Mutations in an antibody Fv modelled against 4a-hydroxytetrahydrobiopterin dehydratase

The starting design was an antibody Fv that sat across a mostly helical face of 4a-hydroxytetrahydrobiopterin dehydratase from Thermoactinomycetaceae, using loops from both chains. All structures and binding outcomes described here are computational estimates, and none was measured.

Target: MKLSRREIENTLARFPGWRWENEALVKTFSFPAYMDGVHFAVRVAEEAERHDHHPDMLISYRNVTVTCTTHDTGGVTQRDVALIERIEQLMQS

Starting design: VH: EVQLVQSGAEVKKPGESLKISCKGSGYNFAISLIGWVRQMPGKGLEWMGIIDIDDSDTRYSPSFQGQVTISADKSISTAYLQWSSLKASDTAMYYCARLNQLKGAFEFWGQGTLVTVSS VL: DIVMTQSPDSLAVSLGERATINCKSSQSRQFEFLLAMFLAWYQQKPGQPPKLLIYWGSTRASGVPDRFSGSGSGTDFTLTISSLQAEDVAVYYCQQLLFLQATFGQGTKVEIK

Binder residues carry the prefix H: (heavy chain) or L: (light chain), and target residues have none. Numbering is sequential along each chain.

In the heavy chain, H:Ile31 rested against Gln89 and Gln92. H:Asp52 and H:Asp57 formed salt bridges with Arg86 and Arg50, respectively, while H:Arg59 lay near the like charge of Arg50. In CDR-H3, H:Gln101 hydrogen-bonded to Glu47 and touched Leu90, H:Leu102 lay against Phe40 and Arg43, and both made backbone hydrogen bonds with Arg43. In the light chain, L:Met37, L:Phe38 and L:Trp56 together covered His39, Val42 and Arg43. L:Phe99 met Glu46 and Glu49, with a backbone hydrogen bond to Glu46, and L:Leu100 leaned on Arg50. This design was the initial running best.

Trial 1, H:N100T, was predicted to be harmless but no improvement, and was not kept. H:Asn100 in CDR-H3 had no stable target contact, and threonine only grazed Ser93. Nearby, H:Leu102 lost its contacts with Arg43, at no evident net cost.

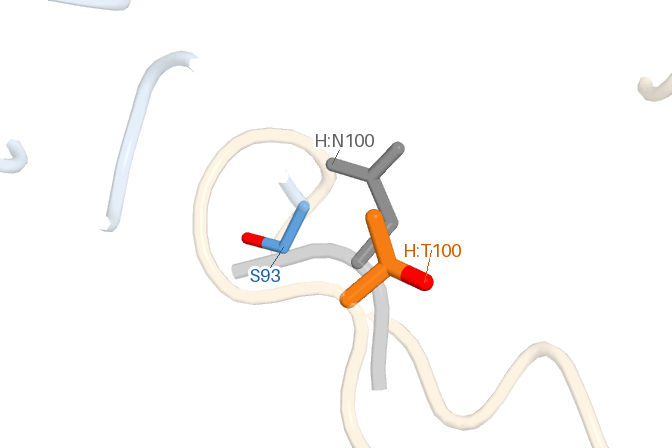
H:N100T near Ser93, with the old side chain gray, the new one orange and target residues blue. Throughout, dashed lines are the polar contacts of just the one model drawn; the text follows the consensus of the predictions, so the two can differ.

Trial 2 combined H:R98W + H:L102I + L:L100K and scored below the running best. H:Arg98 had only brushed Ser93, whereas the leucines had contacted Phe40, Arg43 and Arg50. The variant could not be placed reliably, so its contacts were unknown. Lysine might have been repelled by Arg50, or isoleucine might have fitted poorly at Phe40, but the trial did not separate these possibilities.

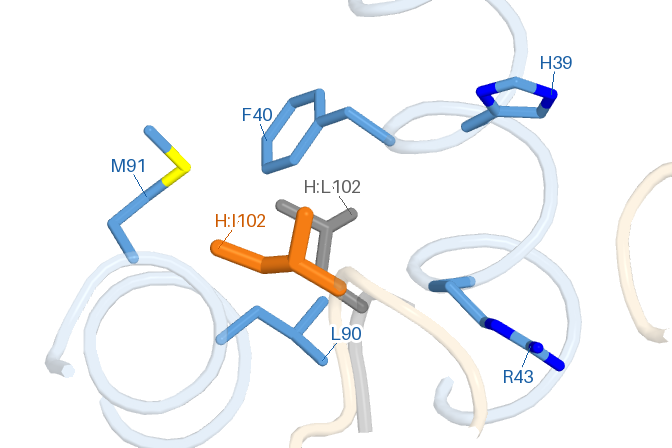
H:L102I laid onto the earlier design's pose, with His39, Phe40, Arg43, Leu90 and Met91.

In trial 3, H:D54Y left predicted binding about the same and was not adopted. The CDR-H2 aspartate had scarcely reached Arg86 and Gln89. The longer tyrosine hydrogen-bonded to Glu85 and lay against Gln89, but these added contacts brought no clear gain by themselves.

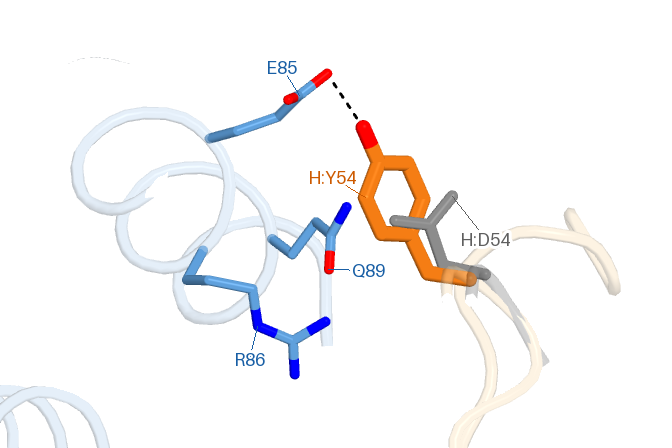
H:D54Y with Glu85, Arg86 and Gln89.

Trial 4, H:D54Y + H:Q101R + H:G104N, was predicted to strengthen binding and became the running best. H:Tyr54 again hydrogen-bonded to Glu85 and rested on Arg86 and Gln89. H:Arg101 kept the Leu90 contact and replaced glutamine's hydrogen bonds with salt bridges to Glu46 and Glu47, although it also approached the positive Arg43 and Arg50. H:Asn104 settled against Arg43, which glycine had hardly reached, while H:Leu102 and L:Phe38 lost contact with that residue. Pairing with the acidic patch was a plausible source of the gain, but neither CDR-H3 mutation was tested alone.

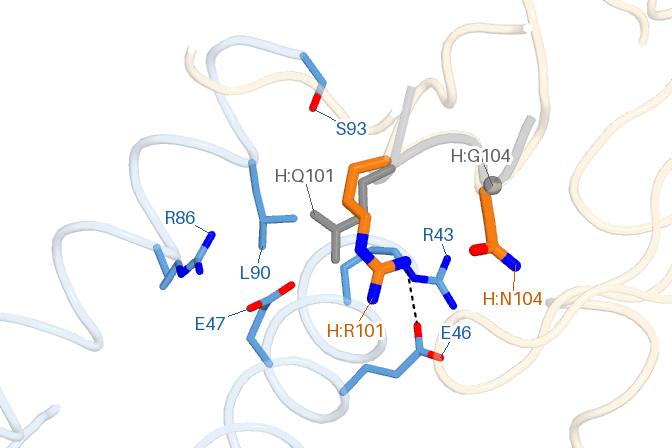
H:Q101R + H:G104N with Arg43, Glu46, Glu47, Arg86, Leu90 and Ser93.

With H:I31H, in trial 5, the design was predicted to bind more weakly than the running best. Histidine gained a hydrogen bond to Gln92 but gave up isoleucine's packing against Gln89 and Gln92. This suggested that a close nonpolar fit was worth more at this CDR-H1 position than a polar bond.

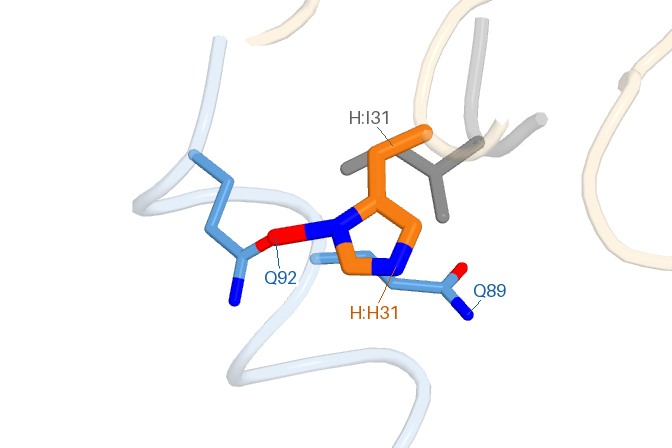
H:I31H beside Gln89 and Gln92.

Trial 6, H:I31H + H:R101D + H:L102Y, scored far below the running best. No dependable binding arrangement emerged, leaving only the old contacts as a guide. Beyond repeating the histidine mutation, it put a negative charge where H:Arg101 had paired with Glu46 and Glu47, and a larger, more polar ring where H:Leu102 had met Phe40 and Leu90. Both repulsion and crowding may have contributed.

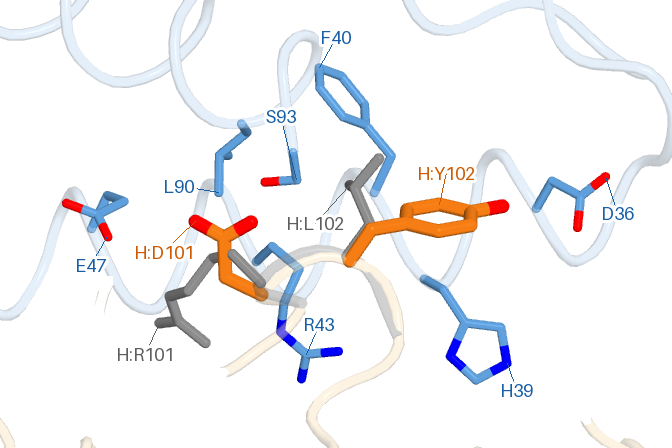
H:R101D + H:L102Y laid onto the earlier design's pose, with target residues including Phe40, Arg43, Glu47 and Leu90.

In trial 7, H:I31S + L:W56F + L:F99Y was predicted to be very harmful. The mutations shortened the side chain facing Gln89 and Gln92, shrank the ring against His39 and added a hydroxyl near Glu46 and Glu49. Lost packing was a possible cause, but the modelled complex was too uncertain to show it.

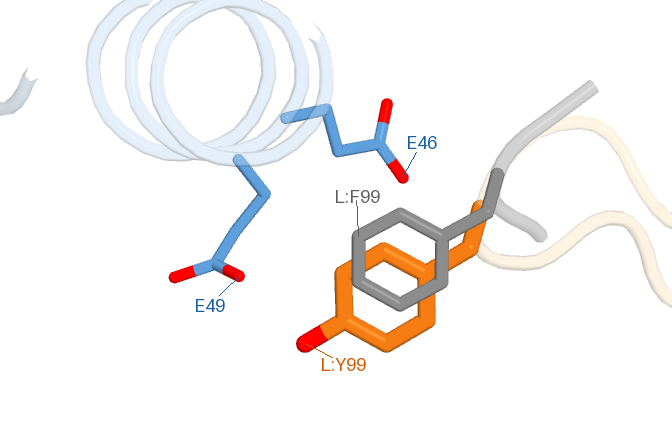
L:F99Y beside Glu46 and Glu49.

Trial 8 introduced H:N104F + H:F106L + L:L100F and was predicted to weaken binding greatly. H:Asn104 and L:Leu100 had rested on Arg43 and Arg50, respectively, while H:Phe106 had no lasting target contact. The variant's position on the target was unresolved. The new rings may have been too bulky, or the smaller H:Leu106 may have changed the support for CDR-H3.

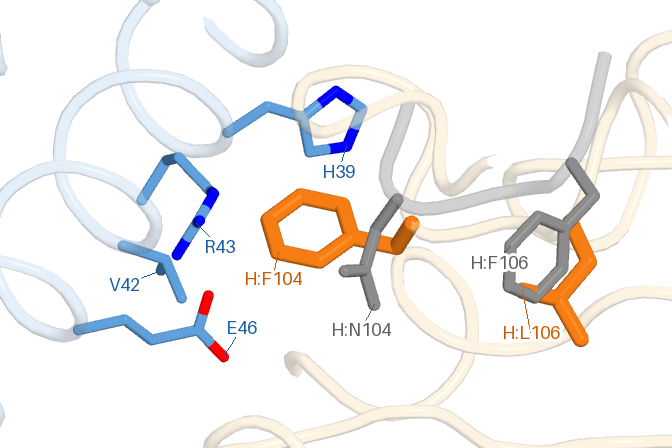
H:N104F + H:F106L with His39, Val42, Arg43 and Glu46.

The trial 9 variant, H:I31S + H:L102E + L:W56L, was predicted to bind much more weakly and could not be positioned with confidence. Glutamate would be a poor partner for the nonpolar Phe40 and Leu90 that H:Leu102 had touched. The smaller side chains facing Gln89, Gln92 and His39 could also have contributed.

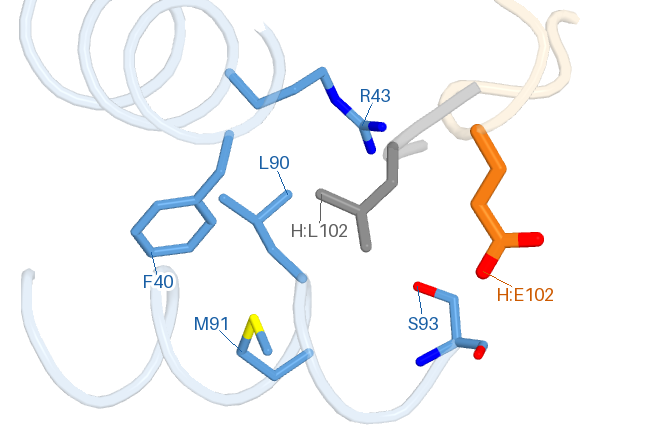
H:L102E with Phe40, Arg43, Leu90, Met91 and Ser93.

Trial 10 tested H:L102I alone, which scored below the running best. Leucine had fitted against Phe40 and Leu90, whereas the isoleucine variant gave no trustworthy complex. Isoleucine is equally large and similarly nonpolar but branches closer to the backbone, so shape appeared to matter here. The same mutation may have contributed to the decline in trial 2.

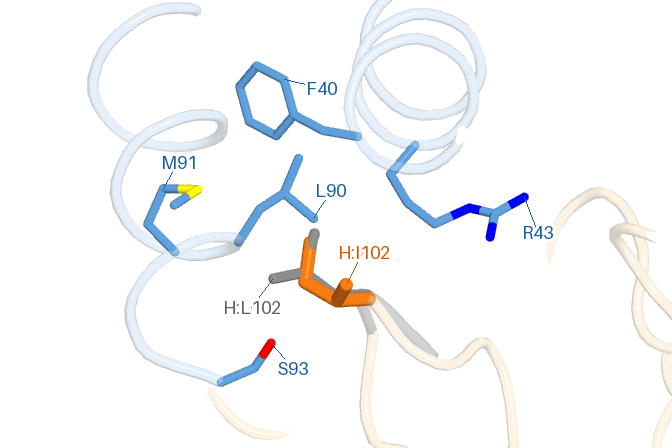
H:L102I with Phe40, Arg43, Leu90, Met91 and Ser93.

Trial 11 tested L:M37S alone, which scored far above the running best and was carried forward. The CDR-L1 methionine had lain against Val38, His39 and Val42. Serine stayed against His39 and Val42 and added hydrogen bonds to His39 and Arg43, including a backbone bond with Arg43. L:Phe38 also gained contact with Arg43 and Glu46, and L:Trp56 with Asp36. The small polar side chain probably let the light chain sit closer to the helix while satisfying its polar groups.

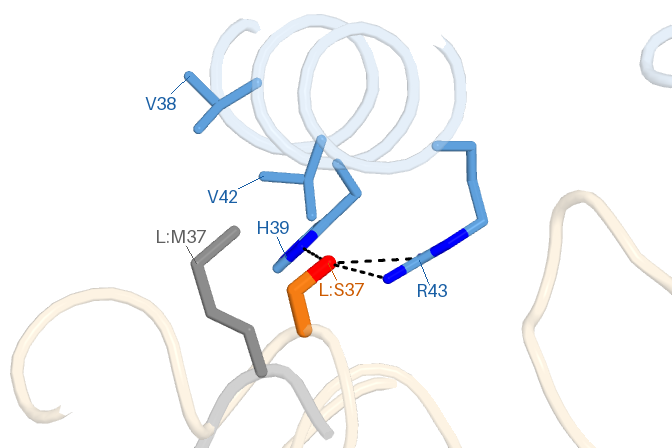
L:M37S with Val38, His39, Val42 and Arg43.

In trial 12, L:A36P + L:L98Y + L:F99L was predicted to be helpful and gave the new running best. L:Pro36, like alanine, only skimmed His39. In CDR-L3, L:Tyr98 pressed against Glu46, which leucine had only grazed. L:Leu99 retained the packing and backbone hydrogen bond at Glu46 but no longer reached Glu49, and L:Phe38 lost contact with Arg43 and Glu46. Packing around Glu46 may have improved overall, although no single mutation could be credited.

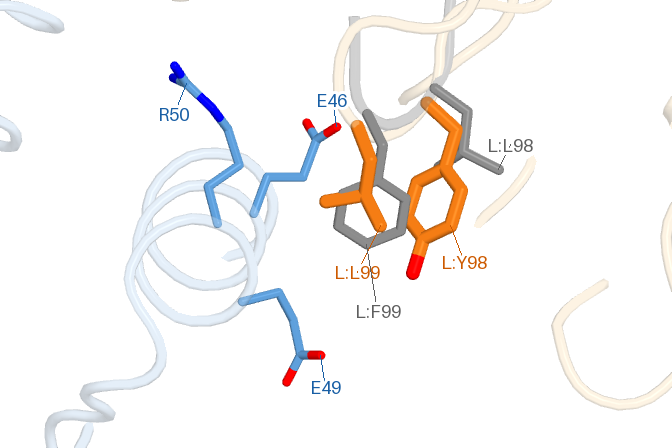
L:L98Y + L:F99L with Glu46, Glu49 and Arg50.

Trial 13, H:L33F + H:I53V + L:Q101L, scored about level with the running best and was set aside. None of the original residues had held a steady target contact, and among their replacements only H:Phe33 gained one, with Gln89. H:Asp52 hydrogen-bonded to Gln89, H:Ile31 traded its packing there for a backbone hydrogen bond, and H:Asp55 came against Arg86, while H:Tyr54 lost packing with Glu85. These gains and losses apparently balanced.

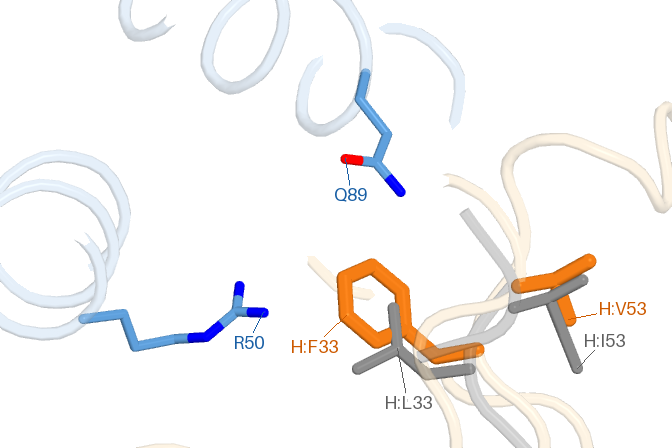
H:L33F + H:I53V with Arg50 and Gln89.

Trial 14 combined H:I53V + L:L97M + L:Q101L, which was predicted to be neutral and was not retained. L:Leu97 had lightly touched Glu46, and none of the new side chains engaged the target consistently. Elsewhere, H:Asn100 met Ser93 and L:Phe38 regained Arg43, perhaps offsetting the packing that H:Tyr54 lost at Glu85 and Gln89.

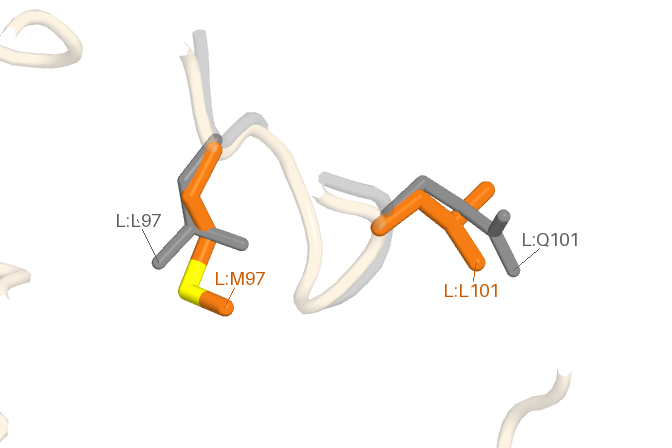
L:L97M + L:Q101L, with no target residue close enough to be drawn.

In trial 15, H:I53V alone made no appreciable difference to predicted binding, and the running best stood. Neither isoleucine nor valine at this CDR-H2 position maintained contact with the target, which probably explained the tolerance.

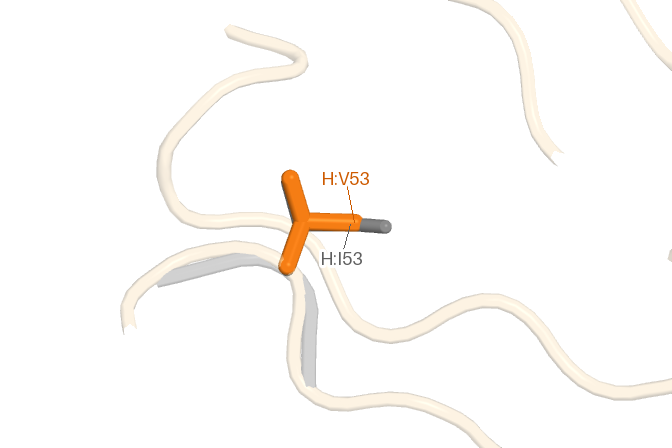
H:I53V, with no target residue near enough to be shown.

The best design overall came from trial 12 and carried H:D54Y + H:Q101R + H:G104N + L:A36P + L:M37S + L:L98Y + L:F99L. It was predicted to bind far more tightly than the starting design, with a confidently modelled interface.

Final design: VH: EVQLVQSGAEVKKPGESLKISCKGSGYNFAISLIGWVRQMPGKGLEWMGIIDIYDSDTRYSPSFQGQVTISADKSISTAYLQWSSLKASDTAMYYCARLNRLKNAFEFWGQGTLVTVSS VL: DIVMTQSPDSLAVSLGERATINCKSSQSRQFEFLLPSFLAWYQQKPGQPPKLLIYWGSTRASGVPDRFSGSGSGTDFTLTISSLQAEDVAVYYCQQLYLLQATFGQGTKVEIK

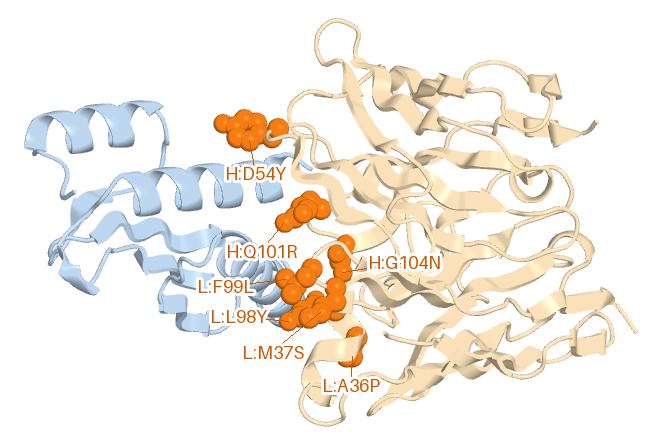
The whole final complex, with the target pale blue, the binder pale orange and side chains that differ from the start as orange spheres.

Against this target, the predictions favored a small hydrogen-bonding residue, L:Ser37, facing His39 and Arg43, which gave the clearest gain from a single mutation. They also favored keeping well-fitted nonpolar side chains, namely H:Leu102 at Phe40 and H:Ile31 at Gln89 and Gln92. The preferred interface matched charges locally, with H:Arg101 opposite Glu47 and with H:Asp52, H:Asp55 and H:Asp57 facing the Arg50 and Arg86 patch. Aromatic contacts came from H:Tyr54 at Glu85, Arg86 and Gln89, L:Trp56 at Asp36 and His39, and L:Tyr98 at Glu46, where L:Leu99 preserved a backbone hydrogen bond. H:Asn104 covered Arg43. Support for these charged, aromatic and neighboring residues rested on modelled contacts and combined mutations.

The predictions argued against H:L102I and H:I31H individually. Less certainly, because they were tested only in combinations, they disfavored an acidic replacement for H:Arg101, charge or extra bulk in place of H:Leu102, smaller substitutes for H:Ile31 or L:Trp56, phenylalanine in place of H:Asn104, and lysine or phenylalanine in place of L:Leu100.